Scientist: The target is a PepSY domain-containing protein from Amphimedon queenslandica: MTSNRDRNEPEQLAPTPAESLHPIDVTPEVTSIAQKMKKDAEKILNINPGYATYTPLYYIKEGETNYCIRVEVDNGQLIDVSGKYVGGAVMRITAKPVNKTDPMKF

The starting minibinder is: QLFPGRVPPILFSQDGDGTRVSVYFADPNDPNSPLLAELTDDDDRPLPFVAEPRPVPSDEELLAYARELRREYERRRRQ

The predicted pose of the binder on its target:
Amino acid sequence: MTSNRDRNEPEQLAPTPAESLHPIDVTPEVTSIAQKMKKDAEKILNINPGYATYTPLYYIKEGETNYCIRVEVDNGQLIDVSGKYVGGAVMRITAKPVNKTDPMKF
Amino acid sequence: QLFPGRVPPILFSQDGDGTRVSVYFADPNDPNSPLLAELTDDDDRPLPFVAEPRPVPSDEELLAYARELRREYERRRRQ
């Protein structure tokens, strides 16, 4: 079974850089995971009455369960929401504002 | 409400029915302190439920704990 992580080039020999995680466009599954985090992100970031726009864009994943998802919210602002997705639930949720040029990281 | 919104919980968990469980360290500066839990509805309003403090579990046990609290609330509510 072949993982398609680096489907172009060249990974087995190159040293792994500290920022080897590359963002991937969201899928329907990852969009659903991001949606499960919406109310928690609003609470963490003190957004009242809540985001009117919440559009997941791209994400990184660590292991089987940890997601960090960049989401476009109101007024074109970006946030990164992160959590552990297990058994249909998300736990250990964090959320922070980011700039478009900020690297994605856990 | 045990924790005003200035202290982020270590877990927000919701299994699709609208009841949410938030779990906090009793002392946010001591990861060995016992856990406290708050249950809220879809509108983030506290539900009438008191959870007993417990020791810190693993992440898997946290998820199971949150589900058990929700089930216990629903069981008591139906009585």

All structures and binding effects discussed here are computed predictions, not experimental findings.

The first mutant is L11G/P57R/A66I, made from a starting design with no reliable pose to read contacts from. What does it do to the predicted strength of the complex?

Colleague: Strengthens it, making this mutant the incumbent. Ile66, in the binder's helix, packs against target Ala89 and Met91. Gly11, in the first strand, grazes target Val90 and Met91, while loop residue Arg57 makes no lasting contact. Added hydrophobic bulk on the helix and reduced bulk on the strand may both help, but their effects cannot be separated.

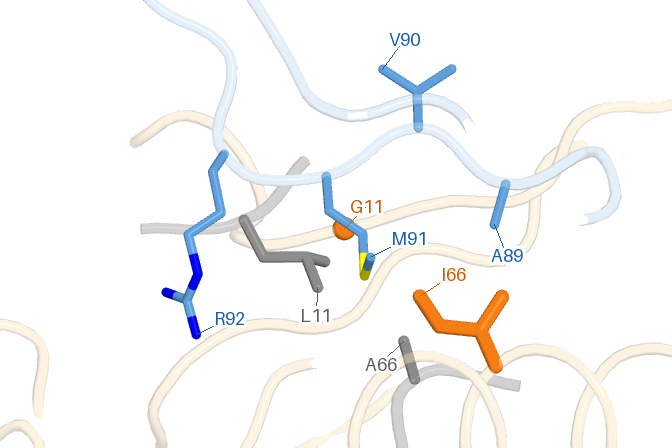
L11G and A66I near target Ala89, Val90, Met91 and Arg92, with old side chains gray, new ones orange and target residues blue. These views use one predicted model apiece and draw its polar contacts as dashes; only those that persist from model to model count as bonds in the text.

Scientist: Binder loop residue Pro8 rests against Ile44 of the target's helix. Is P8L a predicted gain, loss or neutral change for binding?

Colleague: A large loss. The mutant has no dependable placement on the target. Leucine is also hydrophobic, so proline's compact ring and backbone restraint may be what matters.

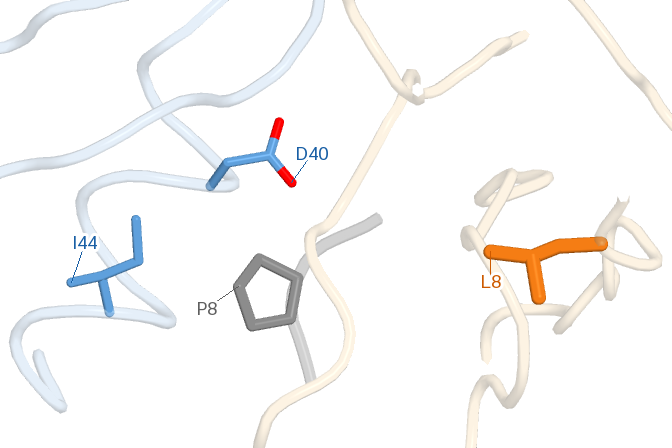
P8L overlaid on the incumbent's pose, beside target Asp40 and Ile44.

Scientist: Arg20, in the binder's second strand, forms a salt bridge with target Asp40. Does R20Y hurt predicted binding?

Colleague: Yes, it hurts, and the pose becomes uncertain. Tyrosine has no positive charge to pair with the aspartate, which is the likely cost.

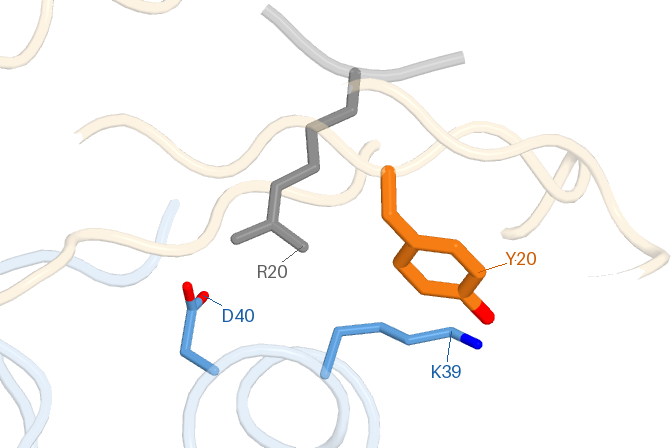
R20Y beside target Lys39 and Asp40.

Scientist: Binder Arg6 brushes target Lys43 from a loop. In the binder's helix, Asp59 packs against target Lys84 and forms salt bridges with it and Arg92, while Ile66 covers target Ala89 and Met91. Is R6Q/D59E/I66T a predicted gain, loss or wash?

Colleague: A heavy loss, with no settled pose. Glutamate keeps the charge but may overreach, and polar threonine should suit the hydrophobic patch less well. Any of the three substitutions could contribute.

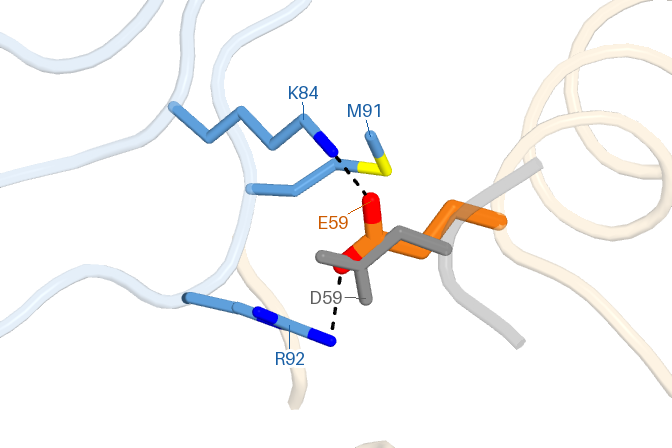
D59E beside target Lys84, Met91 and Arg92.

Scientist: P8G/I10Y changes the proline on target Ile44 and binder Ile10, whose strand backbone hydrogen-bonds to that of target Arg92. Is it predicted to bind more tightly than the incumbent?

Colleague: No, far more weakly, and its contacts cannot be assigned. Glycine probably loosens the loop. Tyrosine could in principle keep a backbone bond, so its share is unclear.

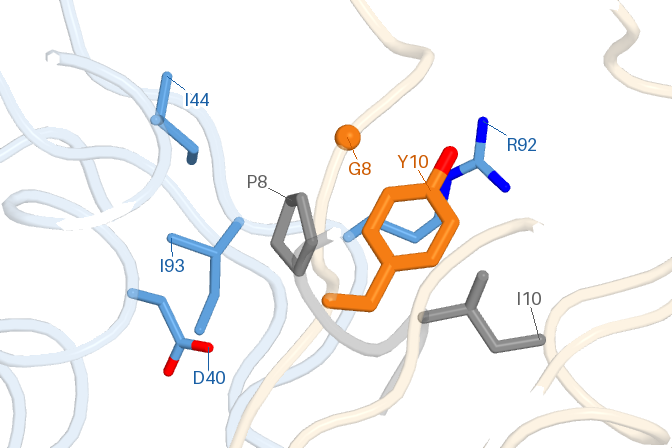
P8G and I10Y near target Asp40, Ile44, Arg92 and Ile93.

Scientist: Were the binder to carry D59N/I66R, replacing the acid paired with target Lys84 and Arg92 and the isoleucine on target Ala89 and Met91, how would it fare?

Colleague: Likely far worse than the incumbent. No convincing complex is predicted. Removing a negative charge and adding a positive one probably suits these basic and hydrophobic target residues poorly, though neither substitution is isolated.

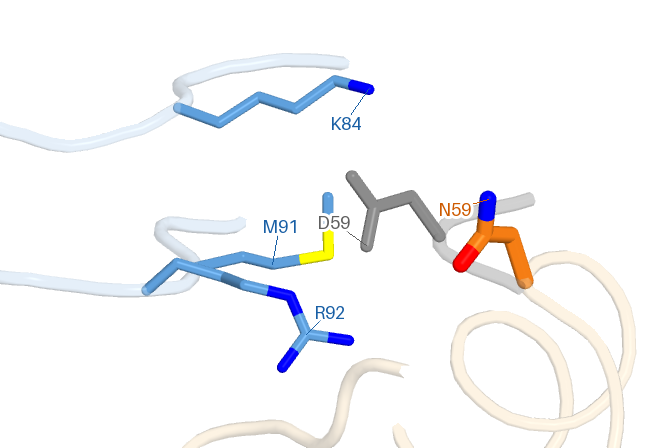
D59N overlaid on the incumbent's pose, near target Lys84, Met91 and Arg92.

Scientist: R20E reverses the binder charge facing target Asp40. What does that do to the modelled strength of the complex?

Colleague: Weakens it, leaving the pose unresolved. Two acids would be expected to repel, but neutral tyrosine also hurts here, so losing the arginine's salt bridge may be explanation enough.

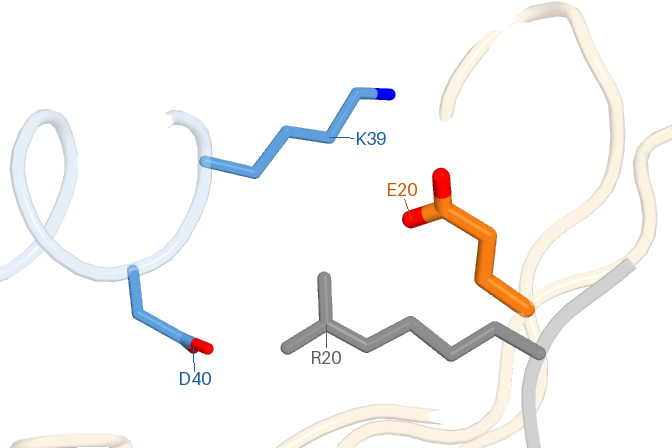
R20E beside target Lys39 and Asp40.

Scientist: Binder loop residue Asp43 has no regular partner, whereas Asp59 bridges target Lys84 and Arg92. How would you label D43Y/D59T for predicted binding: gain, loss or neutral?

Colleague: Loss, and a large one, without a trustworthy pose. Threonine cannot form either salt bridge, which makes it the likelier cause, although the tyrosine may contribute.

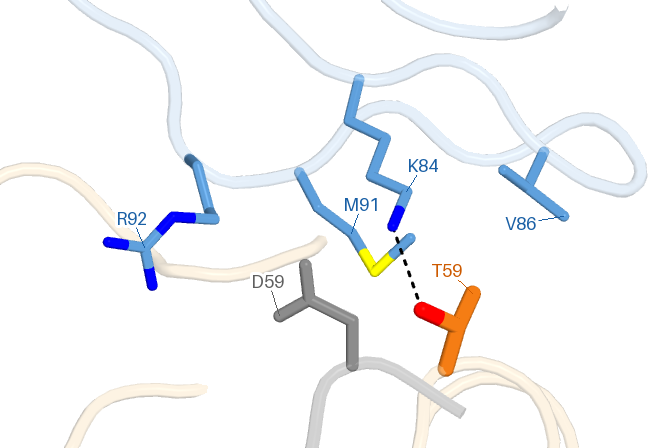
D59T near target Lys84, Val86, Met91 and Arg92.

Scientist: R20K/D41E preserves both charges. Binder Arg20 pairs with target Asp40, and binder loop residue Asp41 has no stable contact. Does it hurt predicted binding?

Colleague: Yes, badly, and no clear docking remains. Charge alone may be insufficient, since lysine lacks arginine's reach and its broad, hydrogen-bonding guanidinium group. The accompanying loop substitution keeps that reading tentative.

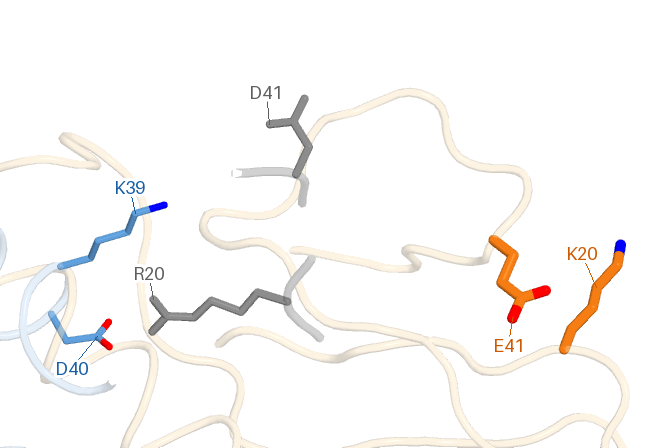
R20K and D41E overlaid on the incumbent's pose, with target Lys39 and Asp40.

Scientist: Binder Gly11 only skims target Val90 and Met91. A quick check on G11F: gain, loss or wash?

Colleague: A large predicted loss, with the binder's placement in doubt. Both neighbouring binder residues hydrogen-bond to the target's backbone, so a bulky ring between them may obstruct close strand pairing.

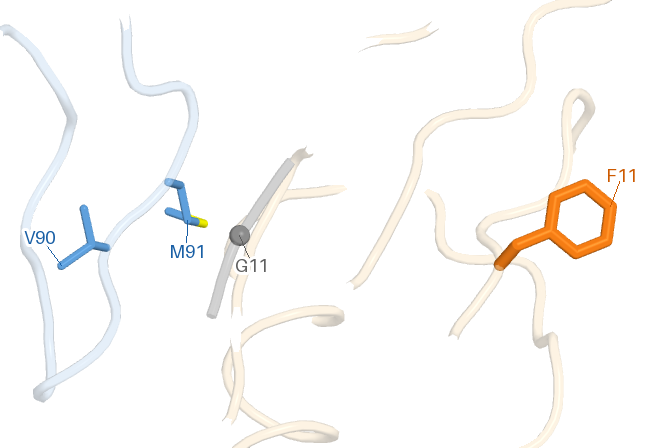
G11F overlaid on the incumbent's pose, beside target Val90 and Met91.

Scientist: G11I/L63F alters that same glycine and binder helix residue Leu63, which nestles against target Val86 and Met91. Is binding expected to be tighter than the incumbent's?

Colleague: No, it is predicted to be much weaker, with no firm pose. Crowding at position 11 would fit the G11F result, though a rigid ring at 63 could also fit poorly.

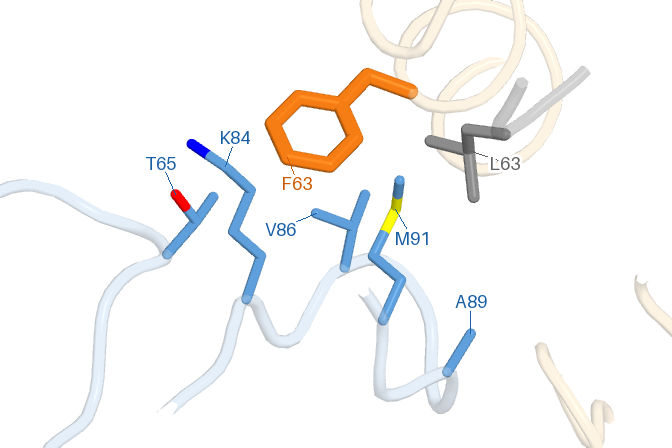
L63F among target Thr65, Lys84, Val86, Ala89 and Met91.

Scientist: Binder Arg6 grazes target Lys43, Arg20 pairs with target Asp40, and helix residue Leu62 leans on target Met91. How would a binder carrying R6I/R20M/L62N fare?

Colleague: Likely far worse than the incumbent, and its predicted contacts are unreliable. Methionine cannot keep the salt bridge, and asparagine puts a polar amide at a hydrophobic contact, so two parts of the interface may suffer together.

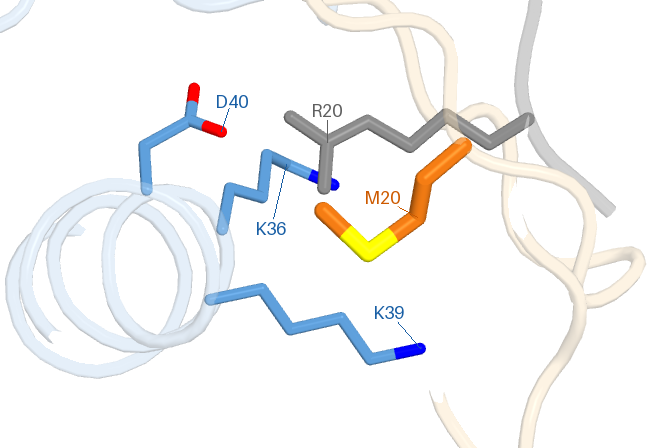
R20M near target Lys36, Lys39 and Asp40.

Scientist: Binder loop residue Asp42 lightly touches target Lys39, and Leu62 sits on target Met91. What does D42W/L62F do to the predicted strength of the complex?

Colleague: Weakens it greatly, and no arrangement stands out. Phenylalanine stays hydrophobic but may be the wrong shape, while tryptophan removes an acid near a lysine. Either could be responsible.

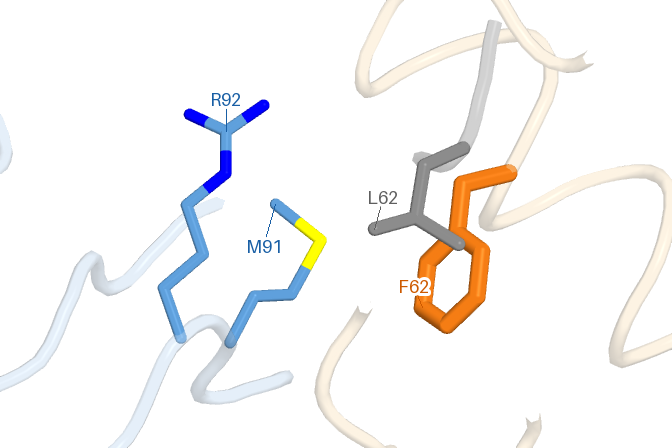
L62F beside target Met91 and Arg92.

Scientist: In the binder, Leu2 has no steady contact, and loop residue Asp44 packs and forms a salt bridge with target Lys39. Strand residue Phe12 packs against target Lys36, Val90 and Ile93, sharing a backbone hydrogen bond with Val90. Is L2E/F12Y/D44P a gain, loss or neutral?

Colleague: A severe predicted loss, lacking a credible pose. Tyrosine's hydroxyl may be costly to bury, and proline removes a charge while constraining the loop. The blame cannot be apportioned.

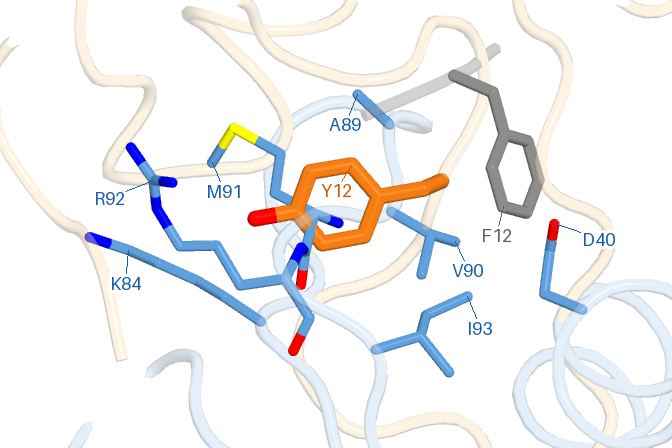
F12Y overlaid on the incumbent's pose, with target residues including Asp40, Val90 and Ile93.

Scientist: P8K/L63V replaces the proline on target Ile44 and the leucine on target Val86 and Met91. Does it hurt predicted binding?

Colleague: Yes, it hurts, and the docking is uncertain. Lysine lacks proline's restraint, and valine may fall short of the hydrophobic patch. The contacts do not explain why this costs less than P8L alone.

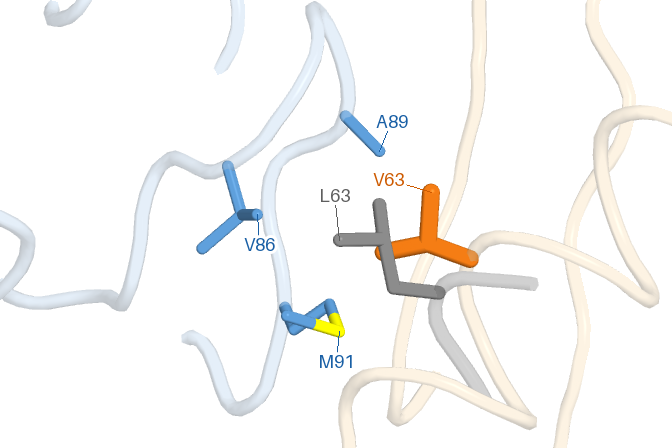
L63V near target Val86, Ala89 and Met91.

Scientist: Ser13, in the binder's first strand, just reaches target Gly88, while helix residue Leu69 has no consistent contact. Is S13W/L69A a gain, loss or wash?

Colleague: A large predicted gain, and this becomes the incumbent. Trp13 packs against target Gly88, while Ala69 remains unengaged. Elsewhere, binder Arg20 gains a hydrogen bond to the backbone of target Lys36, and Asp59 stops packing against target Lys84 but keeps its salt bridges. Glycine leaves the target's loop backbone accessible, which plausibly suits a flat indole ring, though the alanine may also help indirectly.

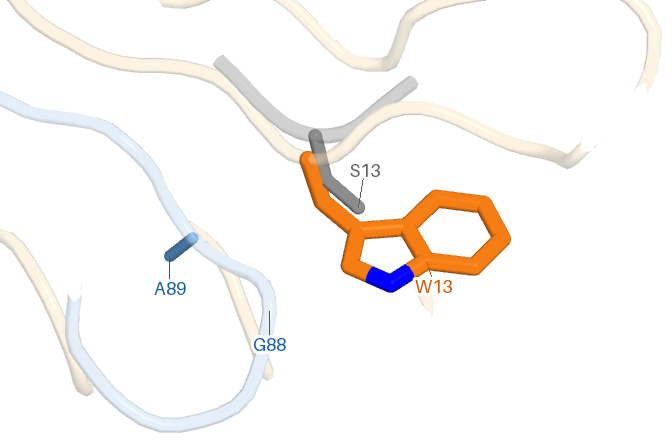
S13W beside target Gly88 and Ala89.

Scientist: Neither Phe25 in the binder's second strand nor Ala51 in a loop holds a target contact. Is F25P/A51L predicted to bind more tightly than the incumbent?

Colleague: No, predicted binding is essentially unchanged, and the incumbent stays. Neither new residue engages the target. Proline often disrupts strands, so its distance from the interface may be why it is tolerated here.

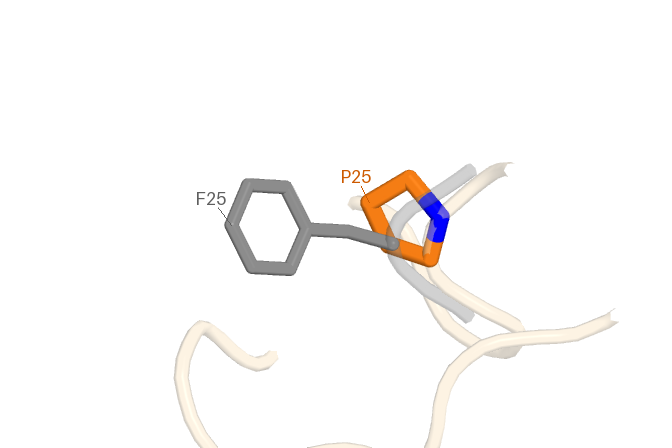
F25P, with no target residue close enough to draw.

Scientist: Binder Phe12 lies against target Lys36, Val90 and Ile93, and Asp59 still pairs with target Lys84 and Arg92. Were the binder to carry F12V/D59A, how would it fare?

Colleague: Likely far worse than the incumbent, with no well-defined complex predicted. Valine offers less packing surface and alanine no charge, so both sites probably lose something, in unknown proportions.

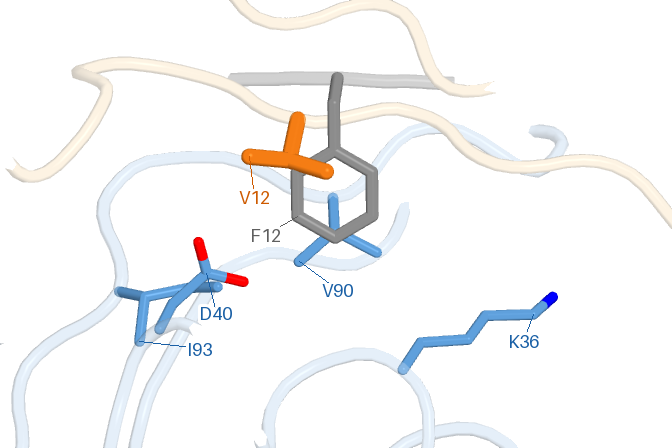
F12V overlaid on the incumbent's pose, near target Lys36, Asp40, Val90 and Ile93.

Scientist: Glu38, in the binder's third strand, makes no persistent target contact. What does E38L do to the predicted strength of the complex?

Colleague: Strengthens it, and the substitution is kept. Leu38 has no steady target partner either, so contacts do not explain the gain. Leucine might stabilize the binder's own sheet.

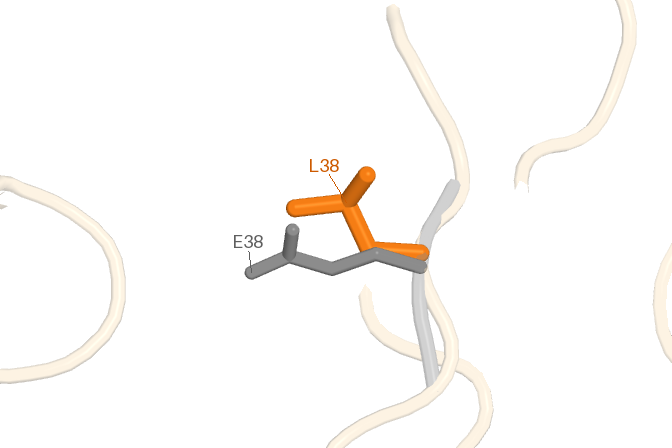
E38L, with no target residue near enough to show.

Scientist: Which design is best overall?

Colleague: The one carrying L11G/S13W/E38L/P57R/A66I/L69A, which has a confidently modelled interface and is predicted to bind far better than the start: QLFPGRVPPIGFWQDGDGTRVSVYFADPNDPNSPLLALLTDDDDRPLPFVAEPRPVRSDEELLAYIREARREYERRRRQ

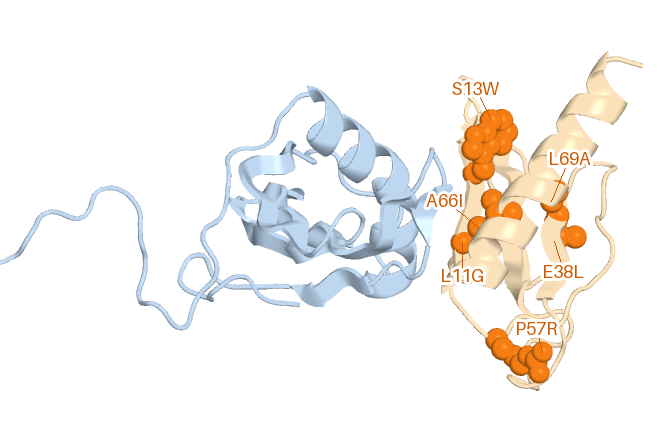
The final complex, with the target pale blue, the binder pale orange and side chains that differ from the start as orange spheres.

Scientist: What does this target want from a binder?

Colleague: The predictions favor a binder strand whose Ile10 and Phe12 pair with the backbone of target Arg92 and Val90. That strand does best with glycine at 11, phenylalanine at 12 and, probably, a broad aromatic at 13 over target Gly88. On the binder's helix, they favor aliphatic Leu62, Leu63 and Ile66 around target Met91, extending to Val86 and Ala89.

Around that core, they favor binder Pro8 against target Ile44 and complementary charges: Arg20 for target Asp40, Asp44 for target Lys39 and Lys43, and Asp59 for target Lys84 and Arg92.

Single substitutions argue most directly against replacing binder Pro8 or Arg20, or adding bulk at 11. Combined substitutions also suggest keeping Phe12 and Asp59, and avoiding polar or aromatic replacements in the helix's hydrophobic patch. Even similar side chains at these contacts appear only in mutants predicted to bind worse.